A tryptophan on one strand of the target, the bacterial enzyme Bifunctional AAC, marked a site bordered by helices and loops. A 91-residue minibinder was mutated against this site, each variant being made from the best design so far, the parent sequence. All structures and outcomes were computed, and real binding may differ.

Target: MDIIKTHHITLFGKTDKYDIVLKPLNDGHLPLLYKWCADPEVLYWTEGGEDTNLSYDKETVHAIYGGVSQNAYCFLIEANGVPIGEGWLQKMNLPEILAMYPKTFDVRRIDMSIGEKDYWNHGIGSQFVHMLVEFAFINEHVDVLHCICGDYNKRSQRVFEKNGFTLTQMDEPTQPQEEQLEYHYVLTAPEYFEQK

Starting binder: EEEEEFRRRFPGFNNEAVKYVLYLFEEFEEAVRRGDLESAKRFYKRVVKVVRRVLRHIFFSDDELDFIYRLLEEIEERLEALEEAERARRR

This is the structural model for those sequences.
């Protein structure tokens, strides 16, 4: 049985320096996920830096990606043919967010991690979000992209702002052990098509 | 135990993340049963971090979420009880 539920979508884009390809993530990429999820510097941007020595073992990687891929397009990110990260276009799973929208709405979220540090700060994250925003609204007919990142994560905040998202909410954590504020960035289909 | 109860209540759910979370809960319970406060605290932090990521990214029904939140609350209560017992023994 495959751990990661794969798909058949490949997306093509570019930055000034790189040809960007988003390929279906699959079990052949698990060694890359092990590498990236074991690195505390990479985990800092996704987990909020609560435990700077924390890394995820292989079983945790299997648990997370095996679960997320059931309701998401999970992509490997390549820059000039080099695998450098991964990211997701995921069905909204959080009940408190789903409650903000009519039940008939297709609400999705975007998450990403650039695991190869030499590729940070080259516009790749912004390009990734741009490509998934287009795919979500044009190909998948999504009604709302509702994304979440921590207040510490200035990179993601800037990426969403550059891609037309609006900061709509700043929450205190709802879970007993959470320590960071959650920022909500929203882009609706009408907003997307107006700005084209 | 908790894994058997979860599978019994949600027989169609095939999620490696939940299986791993339940395994981590059992490791925490073992540390508490031994009275090893420092190990219990370390496992608590790891369990919470992994469960938080699982809950933030994976689709669960309301009933499944209620079950997972109950387990998180139970862990927190048991850690508090262990800390209370340590304080009581010193005073």
């Amino acid at each position: 049985m495959d751990i990661i539920k794969t798909h058949h979508i490949t997306l093509f884009g570019k930055t000034d320096k790189y040809d960007i390809v988003l390929k279906p993530l699959n079990d052949g990429h698990l060694p890359l996920l092990y590498k990236w999820c074991a690195d505390p510097e990479v985990l800092y941007w996704t987990e909020g830096g609560e435990d700077t020595n924390l890394s995820y073992d292989k079983e945790t990687v299997h648990a997370i990606y095996g679960g997320v891929s059931q309701n998401a397009y999970c992509f490997l990110i390549e820059a000039n043919g080099v695998p450098i990260g991964e990211g997701w276009l995921q069905k909204m799973n959080l009940p408190e967010i789903l409650a903000m929208y009519p039940k008939t709405f297709d609400v999705r979220r975007i998450d990403m991690s650039i695991g190869e540090k030499d590729y940070w700060n080259h516009g790749i994250g912004s390009q990734f979000v741009h490509m998934l925003v287009e795919f979500a609204f044009i190909n998948e007919h999504v009604d709302v992209l509702h994304c979440i990142c921590g207040d510490y994560n200035k990179r993601s905040q800037r990426v969403f702002e550059k891609n037309g998202f609006t900061l709509t909410q700043m929450d205190e954590p709802t879970q007993p052990q959470e320590e960071q504020l959650e920022y909500h960035y929203v882009l609706t289909a009408p907003e997307y098509f107006e700005q084209k | 135990e908790e894994e058997e109860e979860f599978r019994r209540r949600f027989p169609g759910f095939n999620n490696e993340a939940v299986k791993y979370v339940l395994y981590l809960f059992e490791e925490f319970e073992e540390a508490v049963r031994r009275g090893d406060l420092e190990s219990a605290k370390r496992f608590y932090k790891r369990v919470v971090k992994v469960v938080r990521r699982v809950l933030r990214h994976i689709f669960f029904s309301d009933d499944e979420l209620d079950f997972i939140y109950r387990l998180l609350e139970e862990i927190e209560e048991r850690l508090e009880a262990l800390e209370e017992a340590e304080r009581a023994r010193r005073r």

## Variant 1

The first variant was R53K+L55Y+D62N+Y69L. On binder helix 3, R53 had packed against target I64 and formed a salt bridge with E47, while the L55 backbone hydrogen-bonded to target N93. On helix 4, D62 grazed target P95 and Y69 hydrogen-bonded to target Q175. Predicted affinity trailed that of the parent sequence. No reliable pose emerged to show which mutation was responsible.

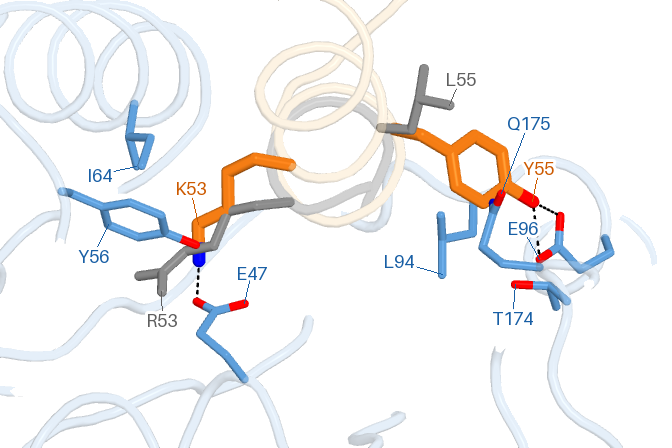
R53K and L55Y near target E47, I64 and L94, with old side chains gray, new ones orange and target residues blue. In every panel, a dashed line is a polar contact in that particular model; the text follows the consensus of the predictions, so the two can differ.

## Variant 2

R53K+E76D changed the partner of target E47 and a helix 4 glutamate that brushed target Q177. The pair was likely an improvement and was carried forward. K53 retained the salt bridge and packing, D76 made no steady contact, and binder R56 lay near the like-charged target R109. These contacts did not explain the gain.

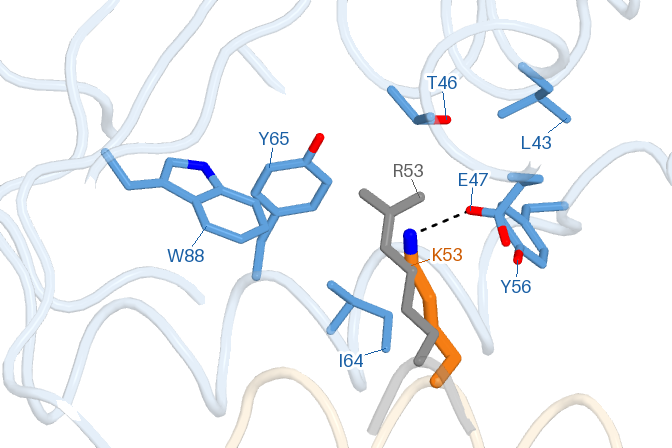
R53K with target E47, Y56 and I64.

## Variant 3

Y44W enlarged a helix 3 residue that only skimmed target Q177. Relative to the parent sequence, it made the modelled interaction weaker. W44 had no steady contact, and binder R52 lost its packing on target Q175. Although binder R56 gained contacts with target L94 and E96, the larger ring may have unsettled the helix's fit.

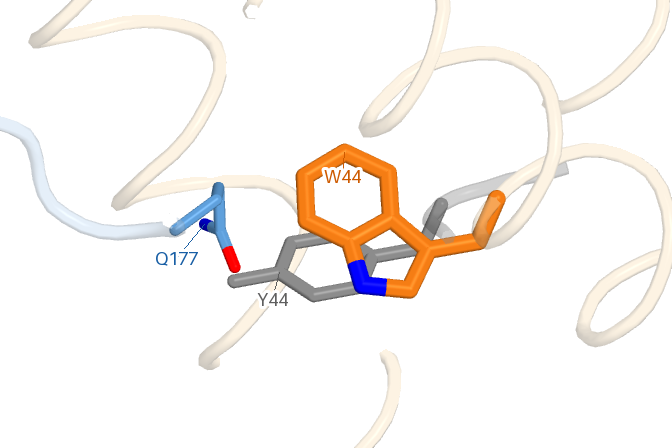
Y44W beside target Q177.

## Variant 4

A17I+L65T replaced a helix 2 alanine resting on target A63 and a helix 4 leucine grazing target P95. For predicted binding, the pair was highly detrimental, and the pose was uncertain. Isoleucine may have crowded A63, or threonine may have destabilized helix 4.

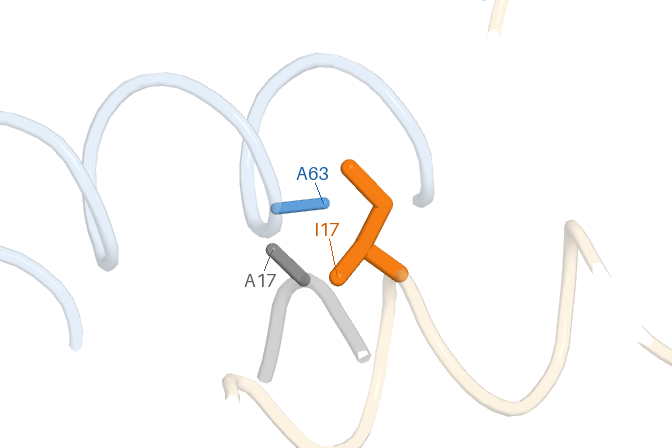
A17I against target A63.

## Variant 5

R46K+L55Y altered two helix 3 residues: R46 formed a salt bridge with target D57, and L55 lightly touched target N93 and L94. The computed verdict was detrimental, with no dependable pose. L55Y had now appeared in two weaker variants, suggesting a poor fit for the ring, though it was never tested alone.

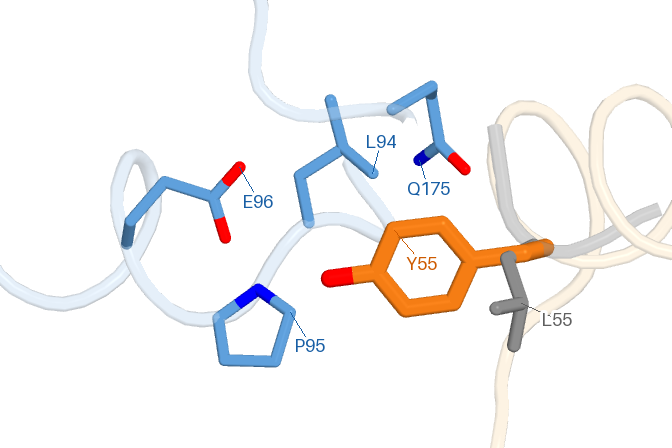
L55Y near target L94, P95 and E96.

## Variant 6

A17K+K53E changed the alanine on target A63 and the lysine contacting target E47 and I64. Expected affinity fell far below that of the parent sequence, and the binder could not be placed reliably. Lysine may have been too long for position 17, while glutamate could have repelled E47.

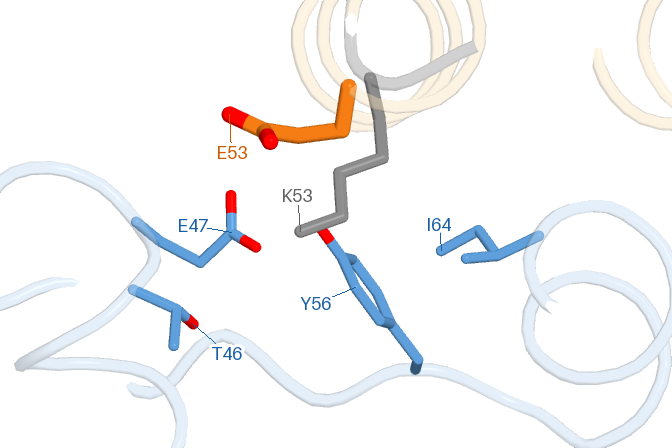
K53E with target E47, Y56 and I64.

## Variant 7

R56K replaced a helix 3 arginine whose side chain paired with target E182 and whose backbone hydrogen-bonded to target N93 and R109. It was likely a wash and was not kept. K56 lost the salt bridge but retained the backbone bonds, suggesting that the bridge added little.

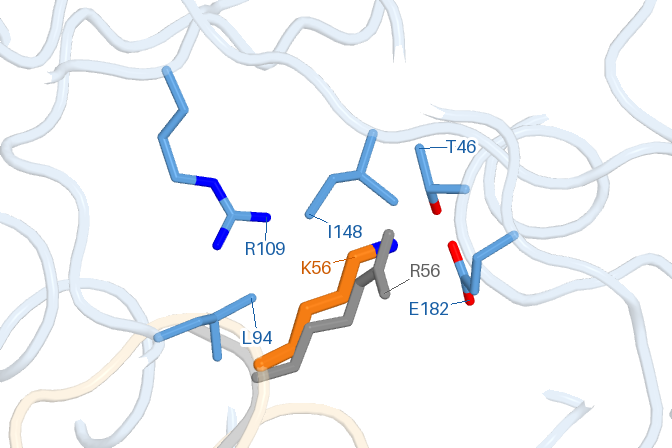
R56K near target R109, I148 and E182.

## Variant 8

R52S+K53N shortened neighboring helix 3 residues, R52 having packed on target Q175 and K53 on target E47 and I64. The pair weakened the predicted interaction relative to the parent sequence. No trustworthy pose was obtained, but short polar side chains may have been unable to reach those partners.

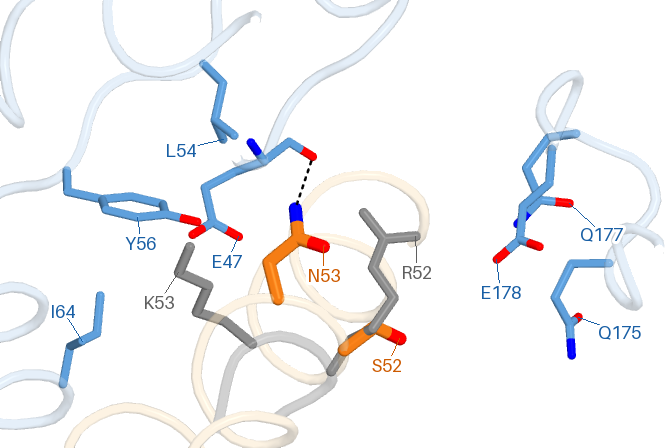
R52S and K53N with target E47, I64 and Q175.

## Variant 9

Y20F+K53E+R56K+F59W included the partners of target E47 and E182. On helix 2, Y20 had hydrogen-bonded to target D57 and T60 and packed on E59, T60 and A63; the binder's loop residue F59 lay on target N93. For modelled binding the set was neutral, and it was not adopted.

F20 lost the hydrogen bonds, W59 added packing on target K91, and E53 hydrogen-bonded to target Y56. Target E47, now near a like charge, paired with binder K56 and hydrogen-bonded to binder H57. This may have offset the charge reversal, which was evidently tolerable in this combination.

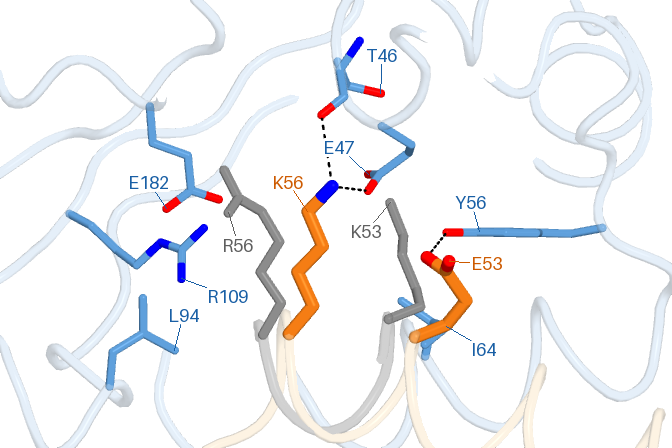
R56K and K53E with target E47, Y56 and R109.

## Variant 10

R46P+R52S replaced the arginines contacting target D57 and Q175. The prediction rated the pair detrimental and gave no clear pose. Proline may have disrupted helix 3, though R52S had also featured in an earlier loss.

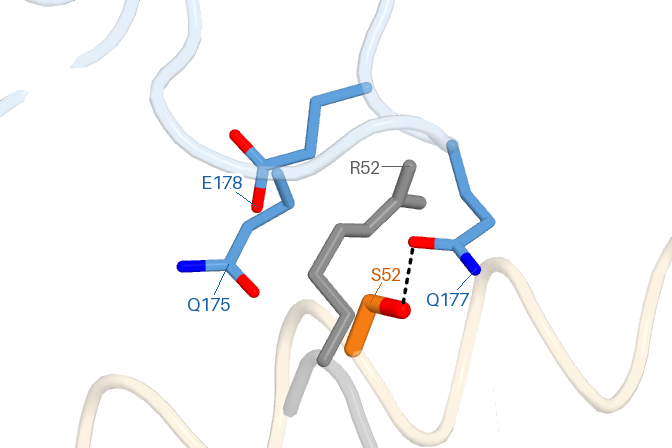
R52S near target Q175, Q177 and E178.

## Variant 11

E16A+R52G+V54T+R56M altered light contacts from binder E16 and V54 to target A63 and I64, along with the arginines at target Q175 and E182. Computed affinity trailed the parent sequence by a wide margin. Without a credible pose the cause was unresolved, although glycine and threonine could both have weakened helix 3.

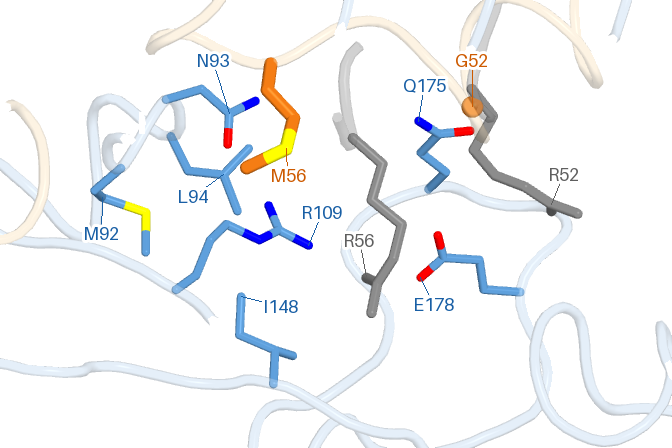
R56M and R52G, laid onto the earlier design's pose, near target N93, R109 and Q175.

## Variant 12

Y20V replaced the tyrosine that hydrogen-bonded to target D57 and T60 and packed along the adjoining helix. It was likely a large improvement and became the parent sequence. V20 packed on target T60 and A63, and binder V50 gained contact with target Y56. A compact nonpolar side chain may have let the helices fit more closely, outweighing the lost hydrogen bonds.

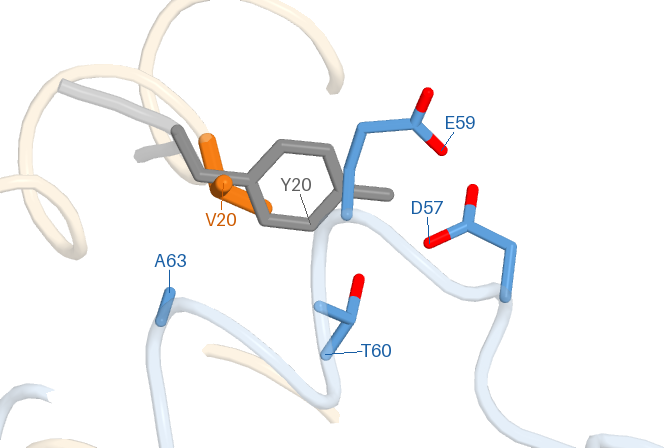
Y20V against target E59, T60 and A63.

## Variant 13

The next variant was R46F+K53F+I58F+F59M. R46 had grazed target L54, and K53 contacted target E47, Y56 and I64. In the binder's loop, I58 packed on target I64 and G67, and F59 on target N71, K91, M92 and N93. The predicted interaction became far weaker, with no reliable pose. Crowding by the new rings or loss of the F59 ring could each have contributed.

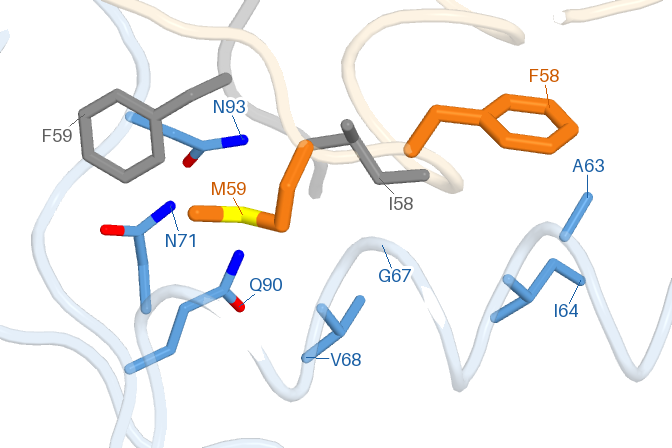
I58F and F59M with target I64, G67, N71 and N93.

## Variant 14

V20S changed the valine packed on target T60 and A63. For expected binding, it was strongly detrimental. S20 made only glancing contact with target E59 and A63, suggesting that the position needed nonpolar packing as well as modest size.

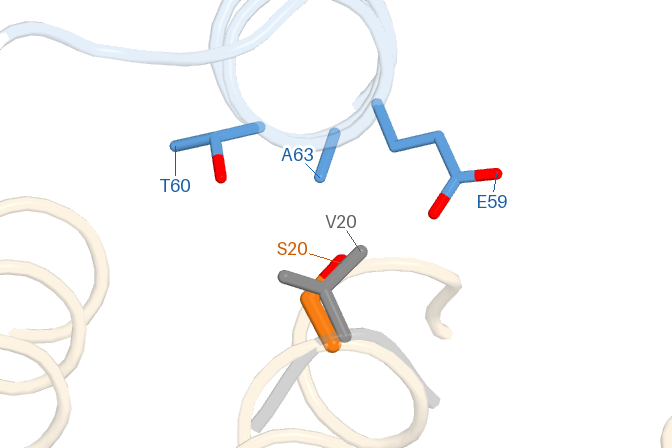
V20S with target E59, T60 and A63.

## Variant 15

H57R replaced a helix 3 histidine that packed on target W88 and D111, hydrogen-bonded to target R109 and bound target Q90 through its backbone. It was judged highly detrimental in the model. R57 kept the W88 and Q90 contacts and paired with target E47, but lost D111 and R109; binder L55 also lost its bond to target N93. The new salt bridge apparently could not replace the compact ring's fit.

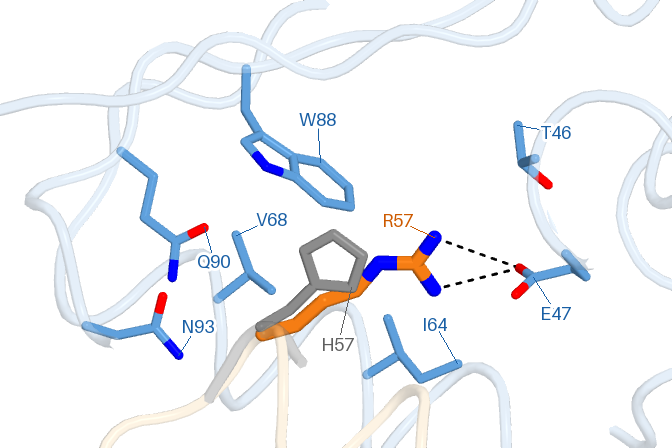
H57R with target E47, W88 and Q90.

## Variant 16

I58R replaced the loop isoleucine that packed on target I64 and G67 and bound target N93 through its backbone. Predicted affinity fell far short of the parent sequence, and the pose was uncertain. A long, charged side chain probably suited this nonpolar patch poorly.

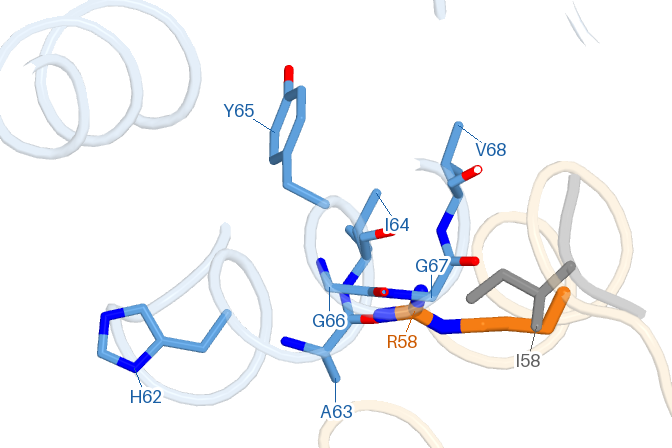
I58R, laid onto the earlier design's pose, near target I64, G67 and V68.

## Variant 17

Y23R+R42H+R46L+E83Q changed peripheral residues, of which only R46 had even a light steady contact, with target L54. The set was likely an improvement and was kept. H42 and L46 brushed target L54, and L46 also S55. Elsewhere, binder V20, K53 and D76 gained contacts with target E59, E47 and Q177, respectively. These shifts may have helped, but no single mutation could be credited.

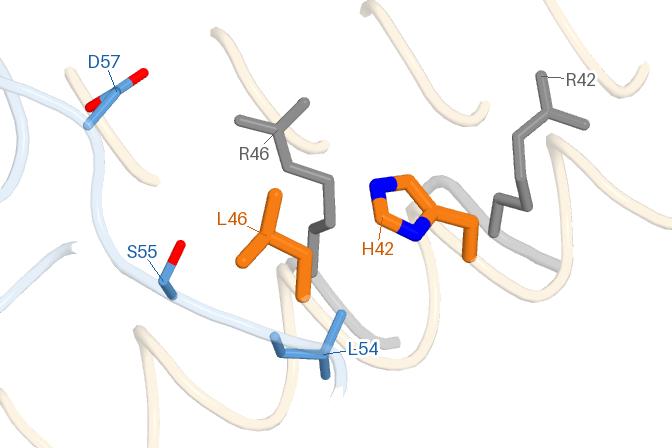
R46L and R42H near target L54, S55 and D57.

## Final design and site preferences

The best design was variant 17, carrying Y20V+Y23R+R42H+R46L+K53 in place of R53+E76D+E83Q. It was predicted to bind far better than the starting design, with a confidently modelled interface.

Final binder: EEEEEFRRRFPGFNNEAVKVVLRLFEEFEEAVRRGDLESAKHFYKLVVKVVRKVLRHIFFSDDELDFIYRLLEEIDERLEALQEAERARRR

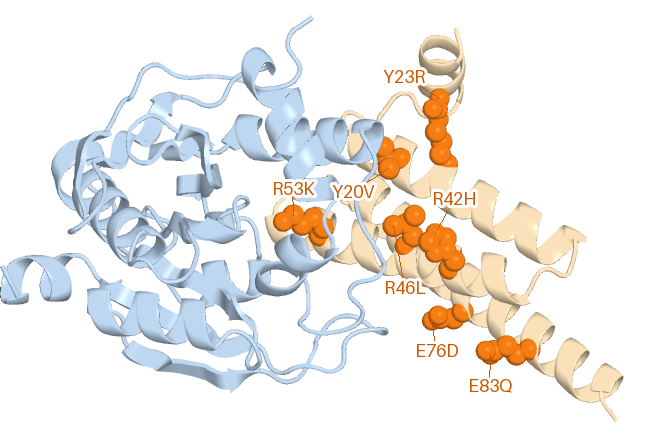
The final complex, with the target pale blue, the binder pale orange and side chains differing from the start as orange spheres.

The predictions favored an interface centered on the end of binder helix 3 and the following loop: histidine at 57 against target W88, isoleucine at 58 against target G67, and an aromatic residue at 59 over target K91 and N93. Backbone hydrogen bonds from binder residues 55 to 58 tied this segment to target Q90, N93 and R109. On helix 2, they favored a compact nonpolar residue at 20, facing target T60.

A basic side chain near target E47 suited the site, supplied by K53 in the best design, and position 56 accepted arginine or lysine. The clearest changes to avoid were serine at 20, tryptophan at 44 and arginine at 57 or 58. Larger residues at 17, short ones at 52 and tyrosine at 55 were also disfavored, but were tested only in combinations.